# Side-chain replacements in an antibody Fv against a Streptomyces cupin

Target, a cupin from Streptomyces: MFRLLRSTGTPSSPTGSRELCAWRGEIPAGTRAPAHTVNREEIFHLLSGELLITLEGTTHRVTAGDTVIINPGATLAVENPATEVAVSWVTTSRGLEATLADGTRVVPPWAN

Starting Fv, numbered sequentially along each chain: VH: EVTLKESGPALVKPTQTLTLTCTFSGFDMKKEPFEAGWIRQPPGKALEWLANIDHNDEKDYNPSLKNRLTISKDTSKNQVVLTMTNMDPVDTATYYCARIGSLGFDVWGQGTMVTVSS VL: DIQMTQSPSSLSASVGDRVTITCLASEDVQWYLAWYQQKPGKAPKLLIYAISNLGSGVPSRFSGSGSGTDYTLTISSLQPEDFATYYCQQTITTSWTFGGGTKVEIK

All structures and effects on binding were computed, and none was measured in the laboratory.

## The light-chain loops and the salt bridge to target R32

Trial 1 changed I to Y at light-chain position 92 of the starting Fv, the initial template. The isoleucine, in CDR-L3, lay against target P28 and T31 and shared a backbone hydrogen bond with target R32. The modelled interaction got weaker. The variant could not be placed reliably on the target, so its contacts were unknown, although the aromatic ring may have been too bulky for the site.

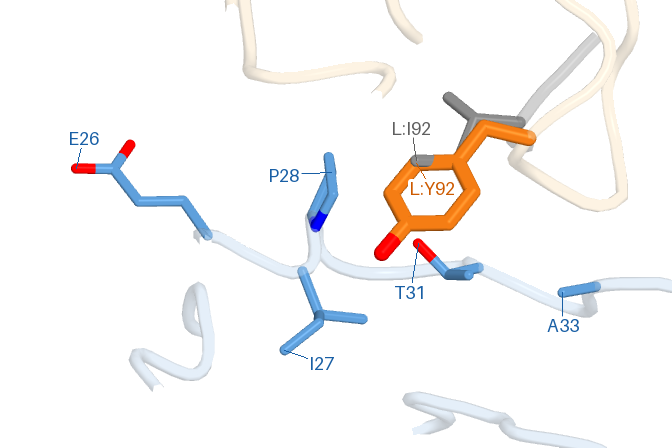
I to Y at light-chain position 92 near target P28, T31 and A33, with the old side chain in gray, the new one in orange and target residues in blue. Here and below, any dashes link polar atoms that lie close in one sampled model; the text goes by what most predictions agree on, which may be fewer bonds.

Trial 2 tested A to L at light-chain position 50, where the CDR-L2 alanine rested on target V106. The predicted effect was negative. No dependable model of the complex emerged, but a methyl group already in contact with valine plausibly left little room for a longer side chain.

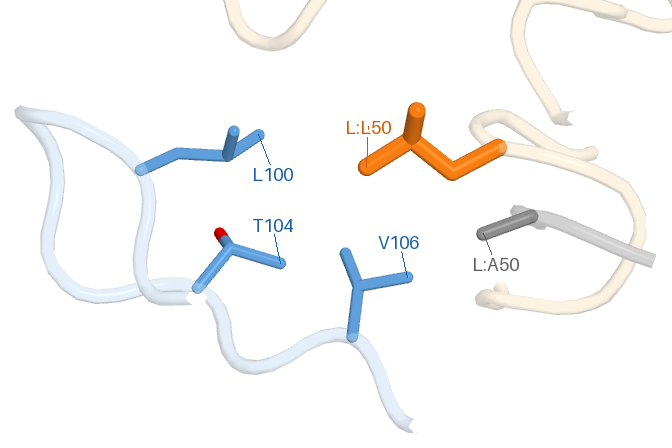
A to L at light-chain position 50, with target L100, T104 and V106.

Trial 3 combined E to D at light-chain position 27, which touched target P28, with T to I at light-chain position 94, which touched target R32. The pair was expected to reduce affinity. The binding geometry became uncertain, and the cost of shortening the acid could not be separated from that of losing the threonine hydroxyl.

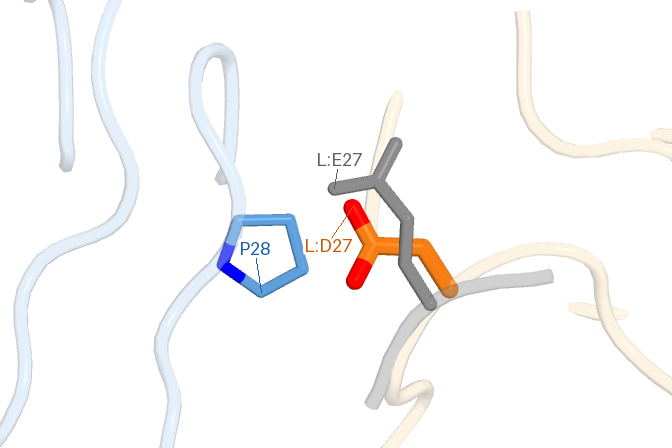
E to D at light-chain position 27, beside target P28.

Trial 4 changed D to Q at heavy-chain position 60, a CDR-H2 residue that formed a salt bridge with target R32. Predicted binding was essentially unchanged, and the template was kept. The glutamine only grazed the arginine, but heavy-chain E58 formed a salt bridge with it instead, which probably compensated for the missing acid.

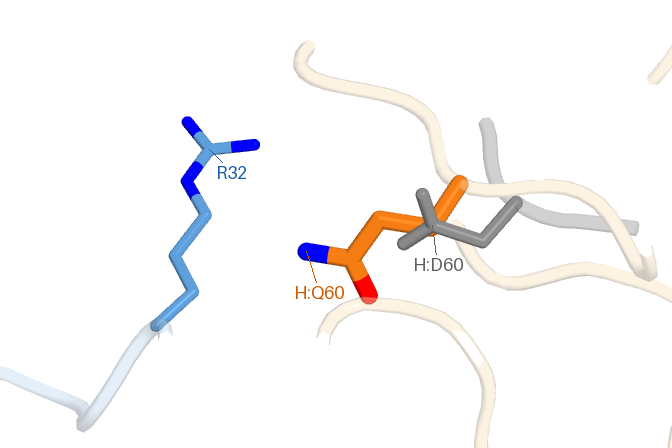
D to Q at heavy-chain position 60, beside target R32.

Trial 5 returned to the alanine against target V106, with A to F at light-chain position 50. The modelled interaction weakened, and no bound arrangement could be trusted. Since an aliphatic and an aromatic side chain had both fared worse than alanine, size was the likeliest common cause.

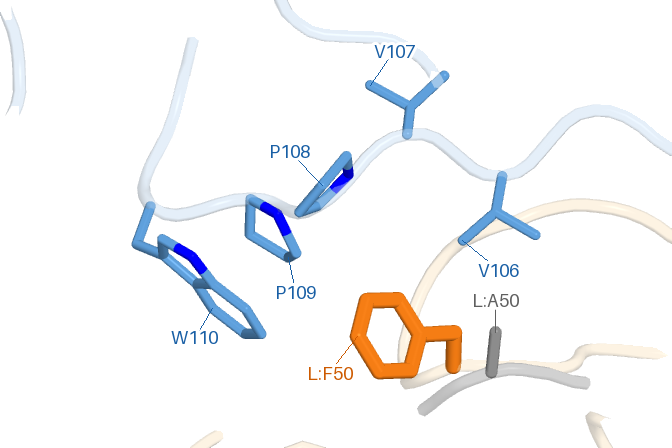
A to F at light-chain position 50, with target V106 through W110.

Trial 6 made two CDR-L1 replacements, D to K at light-chain position 28 and Q to K at light-chain position 30. The aspartate touched the similarly charged target E26, and the glutamine hydrogen-bonded to that residue's backbone. The predicted effect was negative, and the variant's position on the target was unresolved. Lysines might seem suited to a nearby glutamate, but any attraction may have been outweighed by losing the glutamine's hydrogen bond.

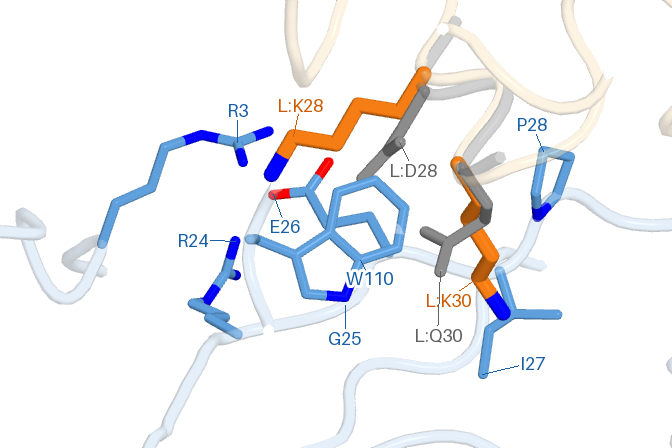
D to K at light-chain position 28 and Q to K at light-chain position 30, overlaid on the template's pose near target R24, E26 and W110.

## The target surfaces around W110 and P28

Trial 7 changed W to V at light-chain position 31. The CDR-L1 tryptophan reached across target H36, A98, V106, P108 and W110. The modelled interaction got stronger, and this variant became the template. Valine covered less of the target, retaining contact with P108 and W110. A compact, branched side chain may have fitted against those rings with less strain, though the contacts alone did not explain the gain.

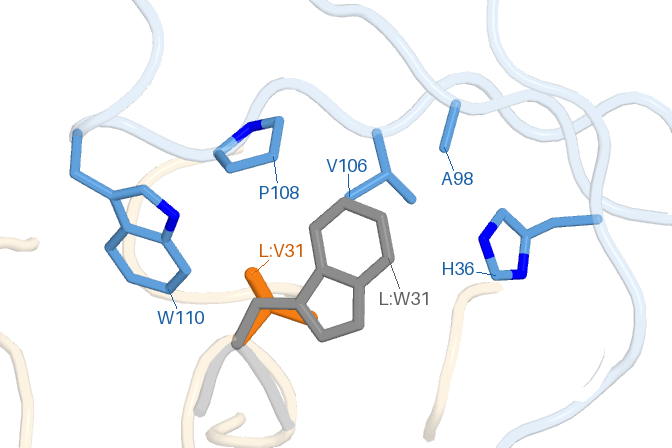
W to V at light-chain position 31, with target H36, A98, V106, P108 and W110.

Trial 8 tested T to R at light-chain position 94. In the template, this threonine lay against target R32 and made a backbone hydrogen bond with target G30. The replacement was expected to reduce affinity. The new arginine still touched target R32, probably at the cost of charge repulsion, and the backbone bond was gone. Light-chain Q30 gained contact with target W110, but heavy-chain S102, heavy-chain L103 and light-chain D28 lost theirs with target T104, P34 and E26, respectively, suggesting a wider shift.

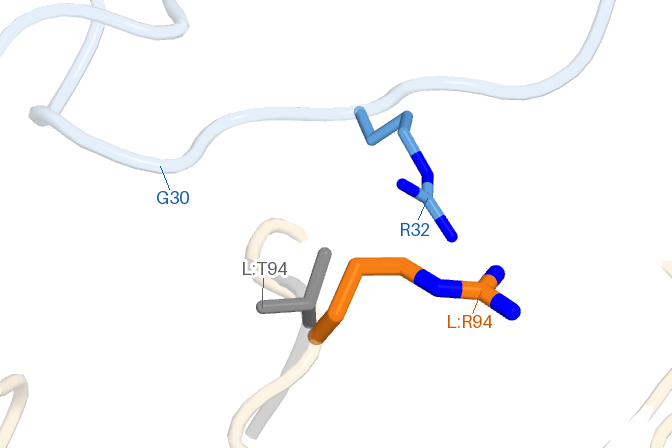
T to R at light-chain position 94, with target G30 and R32.

Trial 9 changed E to L at light-chain position 27, next to target P28. The predicted effect was negative. Leucine touched the same proline, so the contacts offered no explanation. The site may have been exposed enough to solvent that a hydrophobic side chain was a liability.

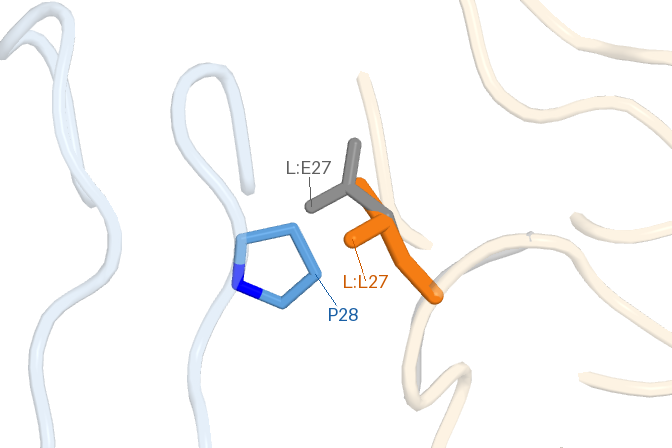
E to L at light-chain position 27, beside target P28.

## The acidic target residues D102 and E26

Trial 10 introduced G to K at heavy-chain position 101, where the CDR-H3 glycine made only marginal contact with target D102. The modelled interaction got much stronger, and the lysine joined light-chain V31 in the template. It lay against target D102, while light-chain T93 gained contact with target T31. Added contact surface and a positive charge near the acid probably helped, although no salt bridge was seen.

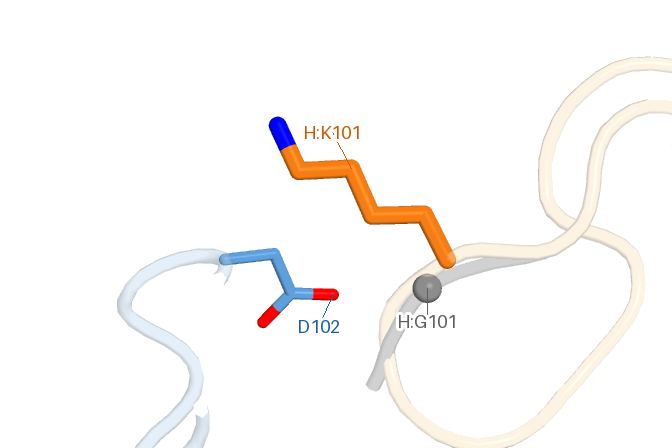
G to K at heavy-chain position 101, beside target D102.

Trial 11 changed Q to Y at light-chain position 30, the residue hydrogen-bonded to the backbone of target E26. This was expected to reduce affinity sharply. Tyrosine preserved the bond and pressed against target G25, E26 and W110. However, light-chain I51 and S67 lost contact with target W110, as did light-chain T93 with target T31. The ring apparently made its own contacts at the expense of those elsewhere.

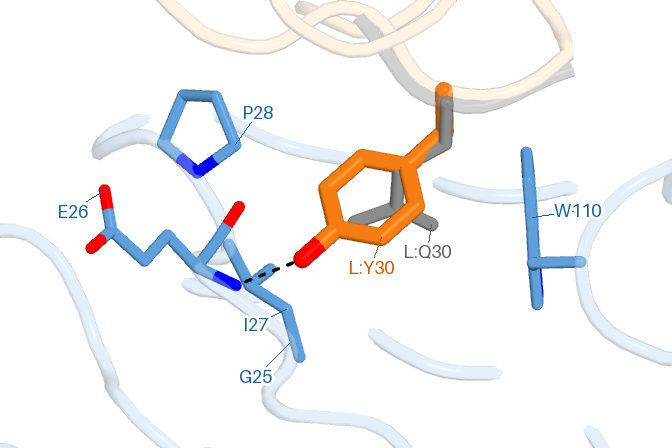
Q to Y at light-chain position 30, with target G25, E26 and W110.

Trial 12 paired K to N at heavy-chain position 101 with N to H at light-chain position 53. The lysine rested on target D102, and the CDR-L2 asparagine brushed target R105. The predicted effect was strongly negative. Heavy-chain N101 still touched target D102, and the histidine met target V106 and V107, hydrogen-bonding to the latter's backbone. Light-chain T93 lost target T31. Removal of the positive charge was a plausible cause, but the histidine could also have contributed.

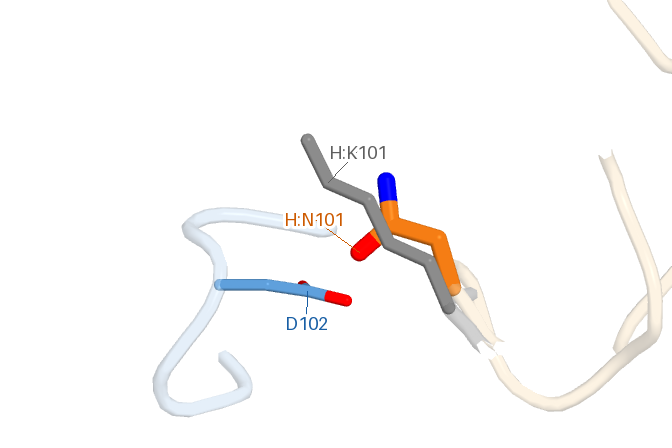
K to N at heavy-chain position 101, beside target D102.

Trial 13 combined D to R at light-chain position 28 with Q to L at light-chain position 30. Both original residues engaged target E26, the glutamine through a hydrogen bond. The modelled interaction became much weaker. Arginine formed a salt bridge with target E26, but leucine only skimmed target P11, E26 and W110, and light-chain T93 again lost target T31. Leucine's side chain cannot hydrogen-bond, and the new salt bridge may have been a poor exchange for the bond to the target backbone.

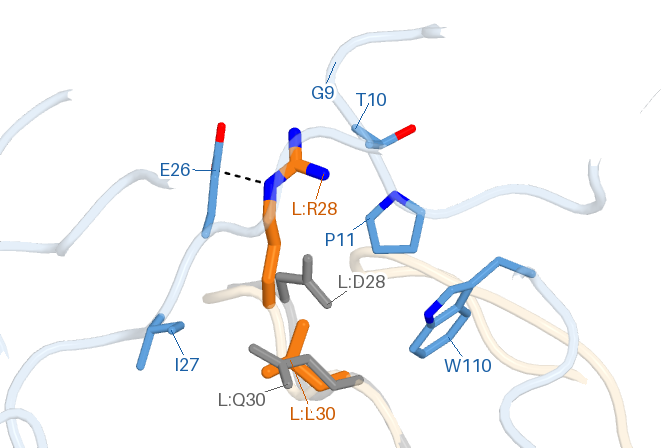
D to R at light-chain position 28 and Q to L at light-chain position 30, with target P11, E26 and W110.

## Target R32 to P34 and the segment from L100 to W110

Trial 14 tested E to K at heavy-chain position 58 together with T to S at light-chain position 91. The glutamate scarcely reached target R32, and the threonine had no persistent target contact. The predicted effect was neutral, leaving the template in place. Lysine lay against target R32, while serine made no lasting contact. Closer packing and like-charge repulsion may have roughly cancelled.

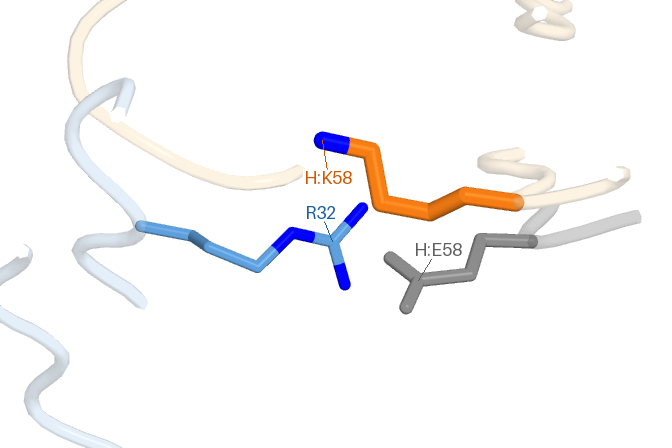
E to K at heavy-chain position 58, beside target R32.

Trial 15 made two heavy-chain replacements: E to D at position 58, at the fringe of target R32, and K to M at position 101, against target D102. Together they were expected to reduce affinity. The shorter acid had no stable target contact, whereas methionine still touched target D102. Because methionine approximates lysine's length without its charge, the result suggested that charge mattered there, although neither replacement was tested alone.

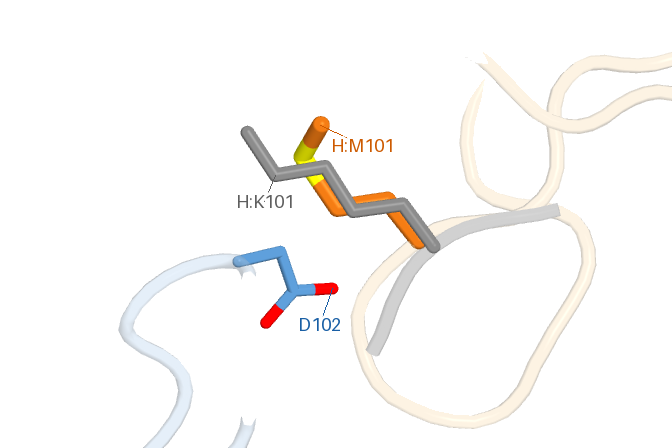
K to M at heavy-chain position 101, beside target D102.

Trial 16 changed V to M at light-chain position 31 and Y to W at light-chain position 32. In the template, the valine touched target V106, P108 and W110, and the tyrosine touched target A33 and P34. A large negative effect was predicted. Both positions kept those partners and the tryptophan added target L100, but light-chain T93 lost target T31. Enlarging two adjacent side chains may have crowded the loop and altered how the Fv sat.

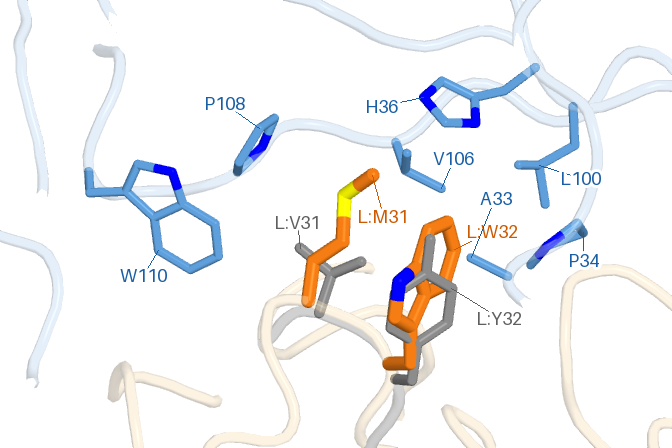
V to M at light-chain position 31 and Y to W at light-chain position 32, with target A33, P34, L100, V106, P108 and W110.

Trial 17 tested N to L at light-chain position 53, which lightly touched target R105. The modelled interaction got weaker. Leucine made only glancing contacts with target R105, V106 and V107, so it probably buried too little surface to justify removing a polar group.

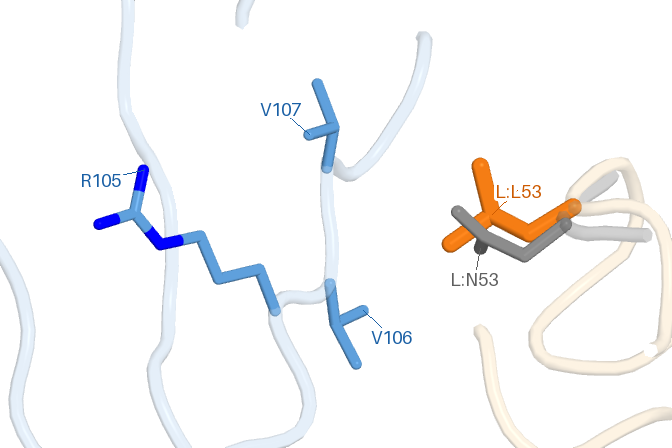
N to L at light-chain position 53, with target R105, V106 and V107.

Trial 18 combined E to L at heavy-chain position 58 with S to N at light-chain position 52. The glutamate was in faint contact with target R32, and the serine had no consistent partner on the target. The pair was expected to enhance affinity, and both replacements entered the template. Leucine settled against target R32, while asparagine just reached target P109. Hydrophobic packing along the arginine side chain was a plausible reason, but the two contributions were not separated.

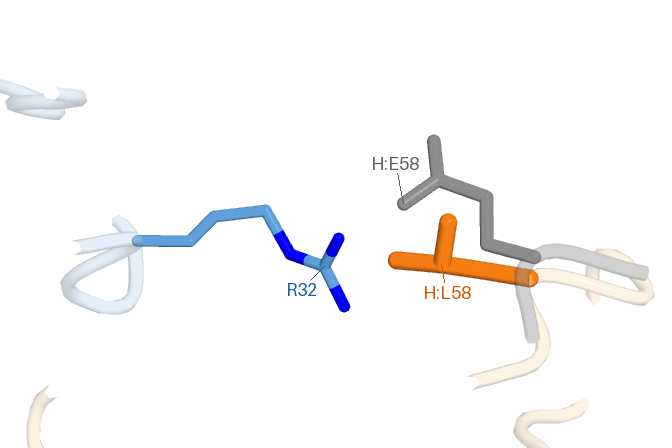
E to L at heavy-chain position 58, beside target R32.

## The interface as a whole

The best design was that of trial 18, whose modelled interaction was much stronger than that of the starting Fv and whose interface was predicted with confidence. It carried E to L at heavy-chain position 58, G to K at heavy-chain position 101, W to V at light-chain position 31 and S to N at light-chain position 52.

Its sequence: VH: EVTLKESGPALVKPTQTLTLTCTFSGFDMKKEPFEAGWIRQPPGKALEWLANIDHNDLKDYNPSLKNRLTISKDTSKNQVVLTMTNMDPVDTATYYCARIKSLGFDVWGQGTMVTVSS VL: DIQMTQSPSSLSASVGDRVTITCLASEDVQVYLAWYQQKPGKAPKLLIYAINNLGSGVPSRFSGSGSGTDYTLTISSLQPEDFATYYCQQTITTSWTFGGGTKVEIK

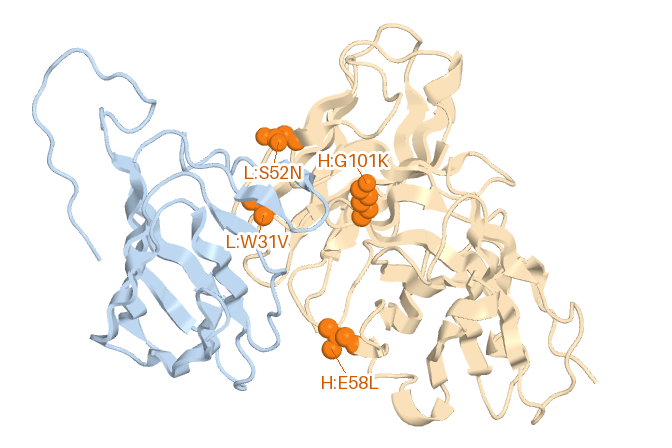
The whole final complex, with the target in pale blue, the binder in pale orange and the side chains that differ from the start as orange spheres.

On the heavy-chain side, the predictions favored a long, positively charged residue at position 101 against target D102. Beside it, heavy-chain S102 hydrogen-bonded to target D102 and T104, and heavy-chain L103 covered target P34 and L100. Target R32 was best served by an acidic partner, heavy-chain D60, with heavy-chain L58 alongside, although that leucine was only assessed together with light-chain N52.

On the light-chain side, the predictions favored compact hydrophobic residues, V31 and A50, with I51 nearby, over the target patch formed by V106 and P108 to W110. They also favored keeping light-chain Q30 for its hydrogen bond to the backbone of target E26, and light-chain E27, I92 and T94 along the target loop from P28 to R32. Light-chain Y32 covered target A33 and P34.

The predictions argued against added bulk at light-chain positions 30, 31, 50 and 92, leucine at light-chain positions 27 and 53, and arginine at light-chain position 94, facing target R32. Positive residues at light-chain position 28 were also disfavored when they came with the loss of light-chain Q30. Overall, side chains that fitted the available space and preserved existing hydrogen bonds were favored over those that simply touched more of the target.